The target is peptide deformylase from Bacillota.

Target sequence: MSLRNIREMGDPVLEKRAKEITEVTPRIRALAADMLETMYDAGGVGLAAPQVGILRRIVVIDVTEEQDEPYTMLNPEIIEQDGEQTGYEGCLSVPGKLGEVTRPNRVVVRYNDLDMNEWEMEAEEFLARAICHELDHLDGHLYVEKVNGELHDASEFEENAEEGNGEEDKPEKRPE

Starting minibinder sequence: RTLFEEMLERLGDVFSRRQIRRLFRIIREQRFENRIRLLNLILEMAEAGKSPEEIFREVRERARRYEERREARR

Predicted structure:
């Protein structure tokens, strides 16, 4: 297993449609393992093969804080969706940015595992969001295309909320 | 619109501006990946009707546990 370079917004590979996988070769298995290691090392909850420069329809997802429940999905397709949720997303290919995105609250994703067995998985909430996010990469789309309003820089958390004065960034003493 | 103004719109029925600034001060101490996770946690808890006290307590606890896992991991 080895870490792969994560491609960033502006790279043409991120704008292209990935191709279906019809058979799991040793090369596809190695890619899946490398993608998981790359995702975990970068602190992400999902990674799609175009983000490491490979135009194949494979994603890896693990939304747990423990990093111990990975999914590897080949040729994933959302076949049902329902409800909506609005929350913030970031992307390993758009470092240091976040934006509000509305997604289905529930999806059913059909996919193949590394043995080419077919699954239909129901996902909700954060897992559903992650699935939608990663599948967009397979069609050459970044979440920034779907942001409600502004794409924000993470430095906004550090900036003083006081009007133009950084001195007021320090909190007042508060009882606990 | 700034991120602060977006949060004020989403949380202003429950949080004061000062409380939102305090949430930002907690979040900014986190690595980037945990900032988004905490932000979404805040929004989920507020939507579920949790009080500011409950949300601050949970955010601080999650931030602490994240740091412990980072230090202990692998």
């Amino acid at each position: 297993m080895s870490l792969r370079n994560i491609r960033e917004m502006g790279d043409p590979v991120l704008e292209k449609r990935a191709k279906e996988i019809t058979e799991v070769t040793p090369r596809i298995r190695a890619l899946a393992a490398d993608m998981l290691e790359t995702m975990y090392d970068a602190g992400g909850v999902g990674l799609a093969a175009p983000q490491v420069g490979i135009l194949r329809r494979i994603v890896v997802i693990d939304v747990t804080e423990e990093q111990d429940e990975p999914y590897t999905m080949l040729n994933p397709e959302i076949i049902e969706q329902d409800g909506e949720q609005t929350g913030y997303e970031g992307c390993l290919s758009v470092p240091g940015k976040l934006g509000e995105v509305t997604r289905p609250n529930r999806v059913v994703v059909r996919y193949n595992d590394l043995d080419m067995n077919e699954w239909e998985m129901e996902a909700e909430e954060f897992l559903a969001r992650a699935i939608c996010h990663e599948l967009d990469h397979l069609d050459g789309h970044l979440y920034v295309e779907k942001v409600n309003g502004e794409l924000h820089d993470a430095s906004e958390f550090e900036e003083n909320a006081e009007e133009g004065n950084g001195e007021e960034d320090k909190p007042e003493k508060r009882p606990e | 619109r700034t991120l602060f103004e977006e949060m004020l719109e989403r949380l202003g029925d429950v949080f004061s501006r000062r409380q939102i600034r305090r949430l930002f001060r907690i979040i900014r101490e986190q690595r980037f990946e945990n900032r988004i996770r905490l932000l979404n946690l805040i929004l989920e808890m507020a939507e579920a009707g949790k009080s500011p006290e409950e949300i601050f307590r949970e955010v601080r606890e999650r931030a602490r546990r994240y740091e412990e896992r980072r230090e202990a991991r692998r």

All structures and binding changes described here are computed predictions, not laboratory measurements.

The first mutant is R10K+E33M. In the starting binder, Arg10 forms a salt bridge with target Glu100 and a hydrogen bond to the backbone of target Thr86, while Glu33 lies against target Gly43. With both swaps, binding is predicted to be better. Lys10 keeps only the salt bridge, and Met33 settles against target Val45. A nonpolar side chain plausibly suits that valine better than a carboxylate, although neither swap is tested alone. This mutant becomes the parent, the design on which further swaps are made.

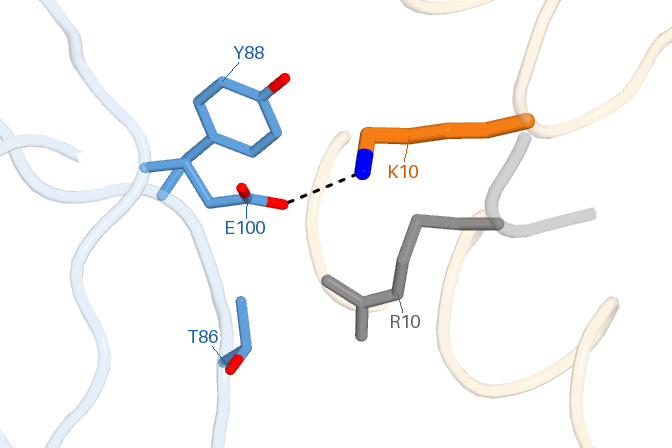
R10K beside target Thr86, Tyr88 and Glu100, with the old side chain gray, the new one orange and target residues blue. Dashes in these pictures mark polar contacts in a single prediction; the text counts only contacts that most of the models share.

R35Y+L39A replaces an arginine that engages target Ala154, Phe157 and Glu158, and a leucine resting on target Tyr88. Predicted affinity sinks far below the parent's. Binder Tyr35 meets target Leu98 and Ala154 but lacks the arginine's backbone hydrogen bond and salt bridge, and Ala39 hardly reaches target Tyr88. Either the bulky ring or the lost leucine packing could be responsible.

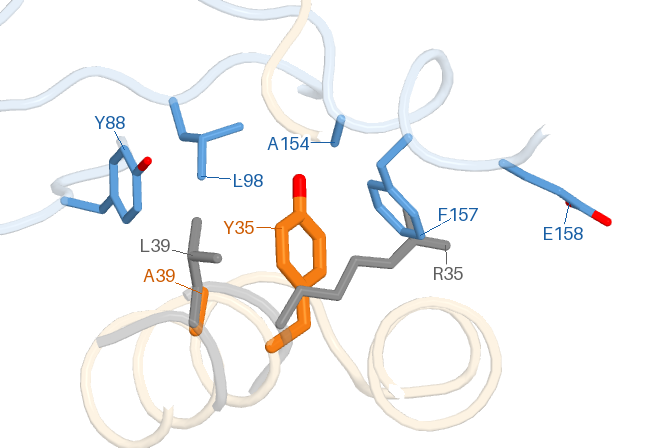
R35Y+L39A with target Tyr88, Leu98, Ala154, Phe157 and Glu158.

In R1M+R28K, the original Arg1 bonds through its backbone to target Glu150, and Arg28 lies along target Phe157, Glu158 and Ala161 while pairing with Glu162. Modelled affinity stays about level, and the parent is retained. Met1 preserves the backbone bond, and Lys28 keeps the packing without the salt bridge, which therefore seems dispensable.

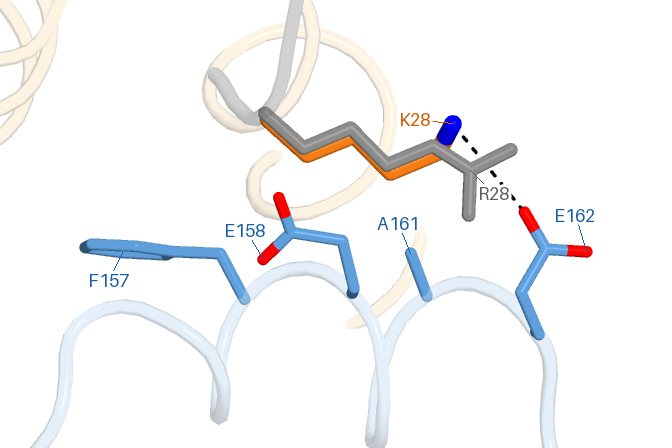
R28K with target Phe157, Glu158, Ala161 and Glu162.

I27R+R31N alters an isoleucine touching target Phe157 and a loop arginine bonded to the target backbone at Asp41 and Ala42. If these swaps are made, binding is expected to be poorer. Arg27 finds no stable partner, and Asn31 only grazes target Gly43. The cost may come from reduced nonpolar cover on Phe157, the missing hydrogen bonds, or both.

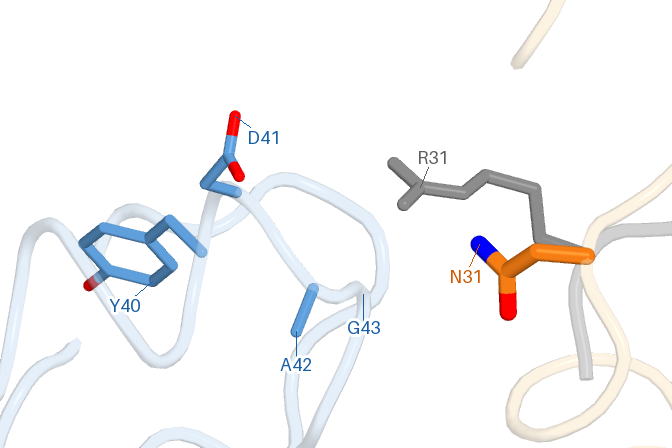
R31N with target Asp41, Ala42 and Gly43.

T2Q+S16D changes two binder loop residues: Thr2, in marginal contact with target His152 and Glu156, and Ser16, which bonds to target Asp169 and touches Lys170. Computed affinity remains near the parent's. Gln2 is equally peripheral and Asp16 has no lasting contact, suggesting that the serine's interactions contribute little.

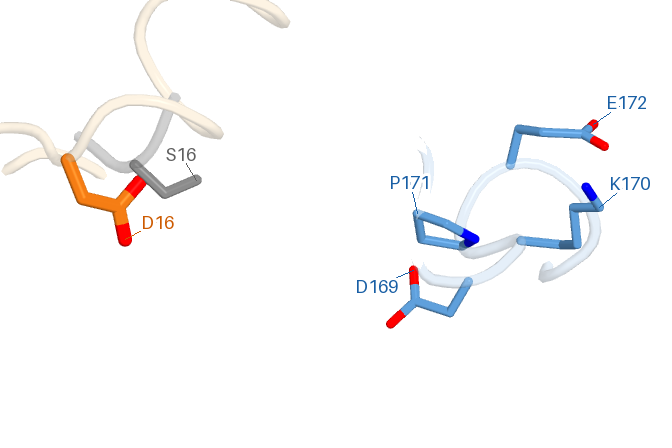
S16D with target Asp169 and Lys170.

E6L+R35W replaces binder Glu6, hydrogen bonded to target Tyr88 and His152, and Arg35, the partner of target Ala154, Phe157 and Glu158. Predicted affinity falls steeply. Leu6 touches both rings but cannot hydrogen bond to them, and Trp35 retains only contact with Ala154. The binder shifts, and its Leu3 loses packing against target Tyr88 and His152. Lost polar anchoring and added bulk may both disturb the fit.

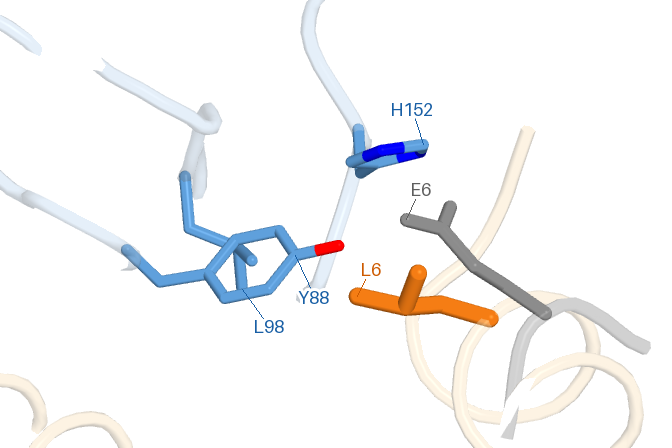
E6L with target Tyr88, Leu98 and His152.

L3F+M7F enlarges binder Leu3, which sits among target Tyr88, Leu98, His152, Glu156 and Phe157, and Met7, which leans on that same tyrosine. Binding is predicted to be poorer. Both phenylalanines keep those neighbors, but binder residue 3 loses its backbone bond to target His152, and Arg35 its bond to target Ala154. The rings may be too large to let the chains seat closely.

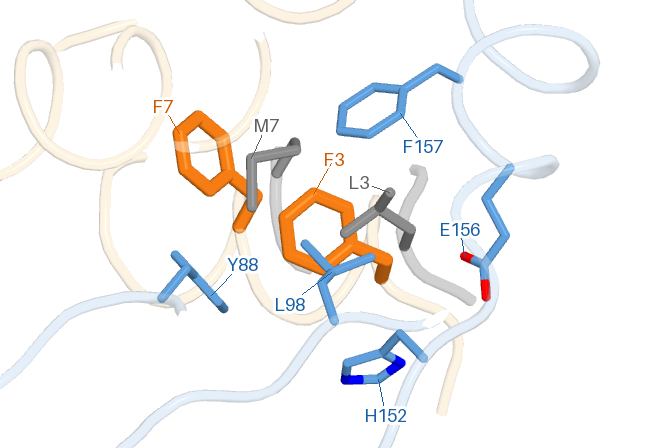
L3F+M7F with target Tyr88, Leu98, His152, Glu156 and Phe157.

R28A+R69L removes two binder arginines. Arg28 spans target Phe157, Glu158 and Ala161 and pairs with Glu162, while Arg69 touches target Glu65 and pairs with Glu66. Predicted affinity rises above the parent's. Ala28 still meets target Phe157 and Glu158, Leu69 rests on target Glu65, and binder Arg73 gains contacts with the Glu65 backbone and Gln67 of the target. The lost salt bridges may have offered little once desolvation and the ordering of long side chains were paid for. Both swaps are carried forward in the new parent.

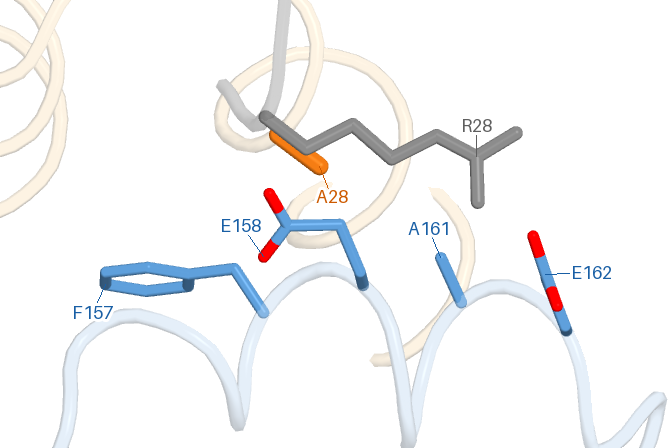
R28A with target Phe157, Glu158, Ala161 and Glu162.

L3I+R35D alters the leucine lodged between target Tyr88, Leu98 and Phe157, and reverses the charge of the arginine paired with target Glu158. Modelled affinity stays roughly level. Ile3 keeps both backbone bonds but loses target Leu98, and Asp35 merely brushes target Ala154. Arg35 thus appears replaceable, so the earlier setbacks more probably reflect aromatic bulk there or the accompanying swaps.

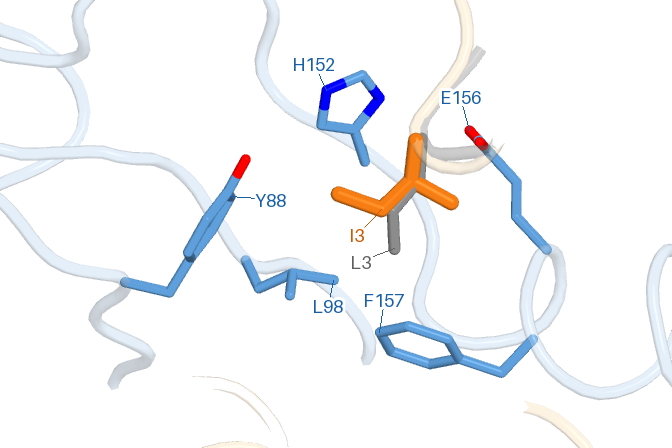
L3I with target Tyr88, Leu98, His152, Glu156 and Phe157.

L3I+F32H combines the same leucine swap with a change to binder Phe32, which lies against target Gly90, Gly96, Lys97 and Ala154. With this pair, binding is expected to be poorer. His32 holds no persistent contact, and Ile3 keeps its packing but loses the backbone bond to target His152. Since Ile3 is tolerated in the previous mutant, the smaller, more polar histidine is the likelier cause.

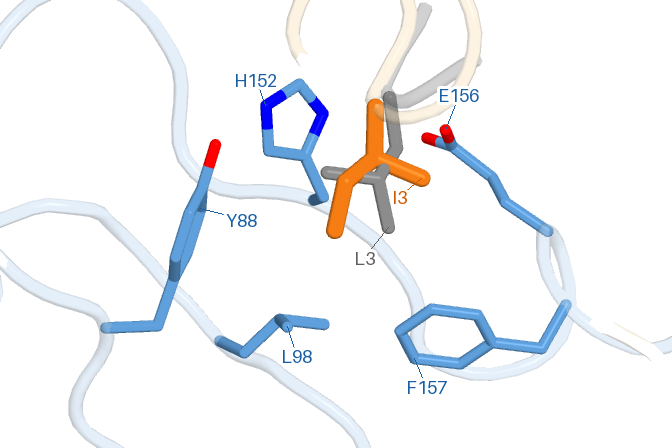
L3I among target Tyr88, Leu98, His152, Glu156 and Phe157.

In I36Y+R65I, the original isoleucine contacts target Tyr88, Glu89 and Leu98, and the arginine forms a salt bridge with target Glu66. Computed affinity drops below the parent's. Tyr36 additionally reaches target Gly90 and Phe126, but binder Phe32 and Met33 lose contacts, and Ile65 scarcely meets target Glu65. The tyrosine may crowd out its neighbors, though the lost salt bridge could also matter.

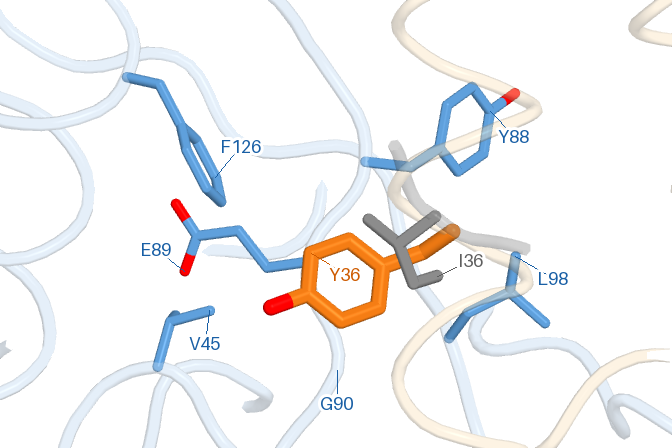
I36Y with target Tyr88, Glu89, Gly90, Leu98 and Phe126.

F4Y+F24Y adds hydroxyls to binder Phe4, which touches target Asn160, and Phe24, which touches target Phe157 and Asn160. Predicted affinity is essentially unchanged. Tyr4 gains a backbone bond to target Glu156, and Tyr24 extends to target Glu156 and Ala161. Packing lost elsewhere may offset these gains, and the parent stands.

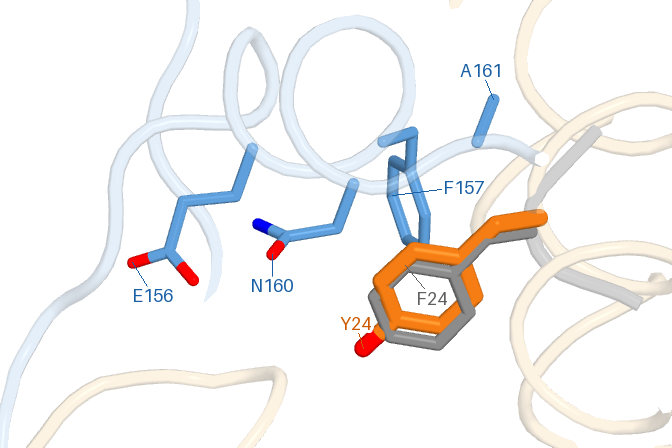
F24Y with target Glu156, Phe157, Asn160 and Ala161.

T2A+R18T affects a threonine at the fringe of target His152 and Glu156 and an arginine with no regular partner. If these swaps are made, binding is expected to be comparable. Ala2 and Thr18 are just as detached, consistent with positions outside the working interface.

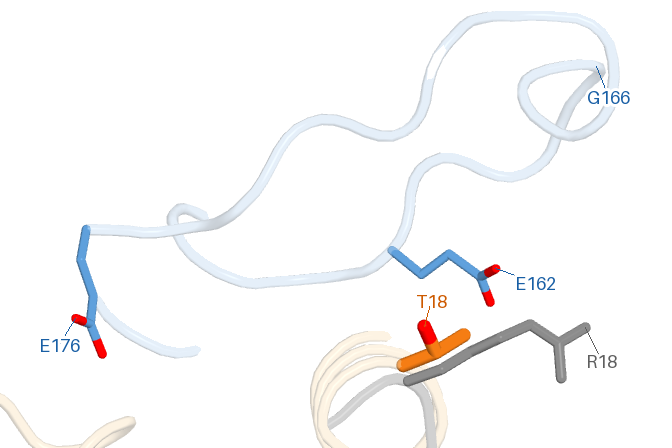
R18T with target Glu162, Gly166 and Glu176.

F24A+M33K removes the ring lying on target Phe157 and Asn160 and replaces the methionine on target Val45. Modelled affinity sinks far below the parent's. Ala24 retains only Phe157, Lys33 moves to target Gly43, and binder Met7 loses target Tyr88. Two nonpolar contacts are eroded at once, which probably explains the size of the loss, but their shares cannot be separated.

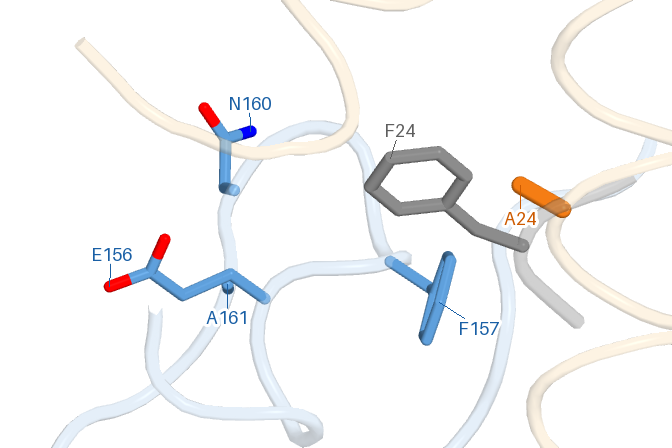
F24A with target Glu156, Phe157, Asn160 and Ala161.

M7L+R21K exchanges a methionine against target Tyr88 and an arginine against target Glu163. Computed affinity holds about level. Leu7 only skims the tyrosine, while Lys21 and binder Arg22 engage target Glu162. Either the methionine contact is secondary or these additions compensate for it.

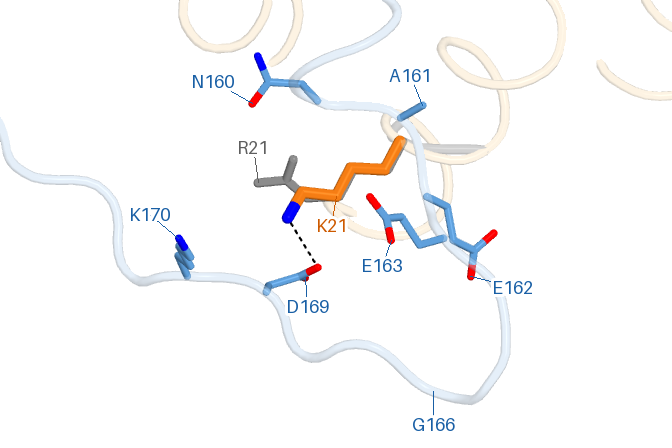
R21K with target Asn160, Ala161, Glu162 and Glu163.

F24I+I36A shrinks binder Phe24, next to target Phe157 and Asn160, and Ile36, next to target Tyr88, Glu89 and Leu98. Binding is predicted to be much poorer. Ile24 keeps its partners, but Ala36 no longer reaches target Leu98, and binder Leu3 loses both that leucine and Tyr88. The smaller side chains probably leave the hydrophobic center underfilled.

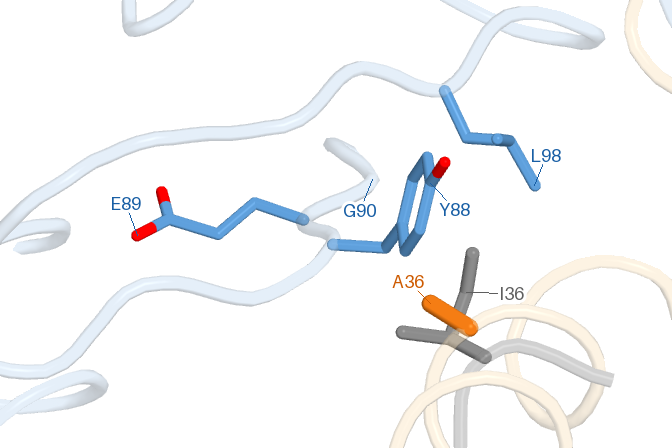
I36A with target Tyr88, Glu89, Gly90 and Leu98.

E6D+R25Y shortens the glutamate bonded to target Tyr88 and His152 and replaces an arginine touching target Ala161. Predicted affinity stays close to the parent's. Asp6 bonds only to His152, and Tyr25 spreads across target Ala161, Glu162 and Glu163. A carboxylate that still reaches the histidine may be sufficient.

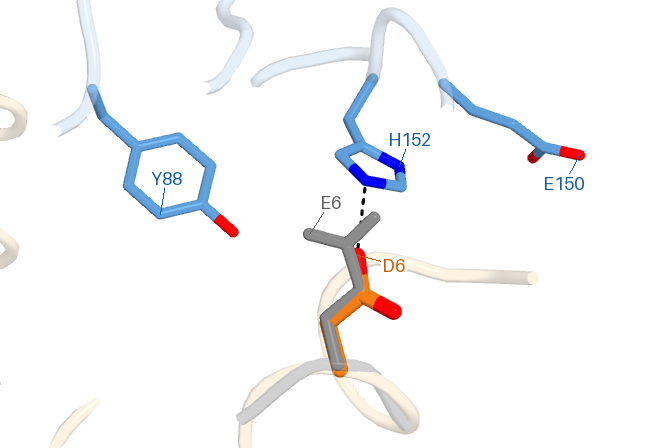
E6D with target Tyr88, Glu150 and His152.

N40Q+L69I lengthens binder Asn40, which sits on target Gly87 and Tyr88 and bonds to the latter's backbone, and alters the leucine on target Glu65. Modelled affinity falls. Gln40 keeps only Gly87, whereas Ile69 touches target Glu65 and Glu66. Because position 69 retains its contact, the likelier explanation is that the extra methylene puts the amide out of register with the backbone.

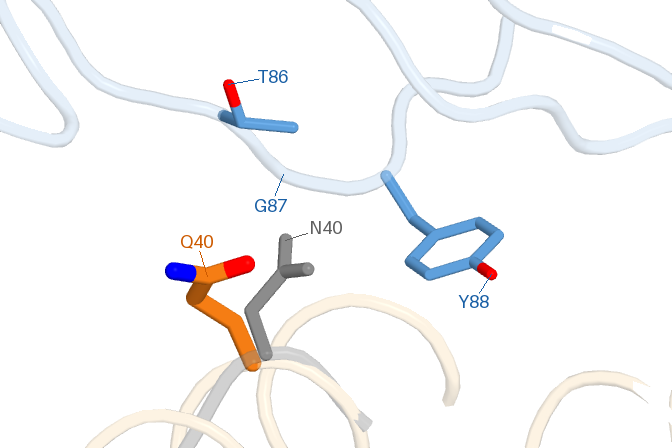
N40Q with target Thr86, Gly87 and Tyr88.

The best design overall is R10K+R28A+E33M+R69L, which has a confidently modelled interface and is predicted to bind better than the starting minibinder.

Final sequence: RTLFEEMLEKLGDVFSRRQIRRLFRIIAEQRFMNRIRLLNLILEMAEAGKSPEEIFREVRERARRYEELREARR

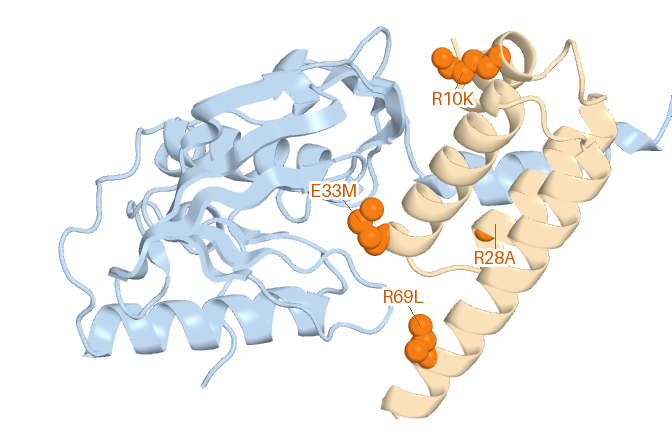
The final complex, with the target pale blue, the binder pale orange and the side chains changed from the start as orange spheres.

For this target, the predictions favor a closely fitted nonpolar surface over target Tyr88, Leu98 and Phe157. On the binder, that means leucine or perhaps isoleucine at 3, an aromatic ring at 24, phenylalanine at 32 and medium aliphatic residues at 27, 36 and 39, with methionine at 33 beside target Val45. The preferred polar anchors are a carboxylate at 6 for target His152 and asparagine at 40 for the target Tyr88 backbone. Since the swaps come in pairs, these assignments remain inferences.

Although the site is rich in glutamates, the binder's salt bridges from 28, 35 and 69 appear expendable, and alanine at 28 together with leucine at 69 is favored. The predictions argue against new aromatic bulk at 3 and 7 together, at 35 or at 36, against trimming the central side chains, and against charged or polar replacements at 27, 32 and 33.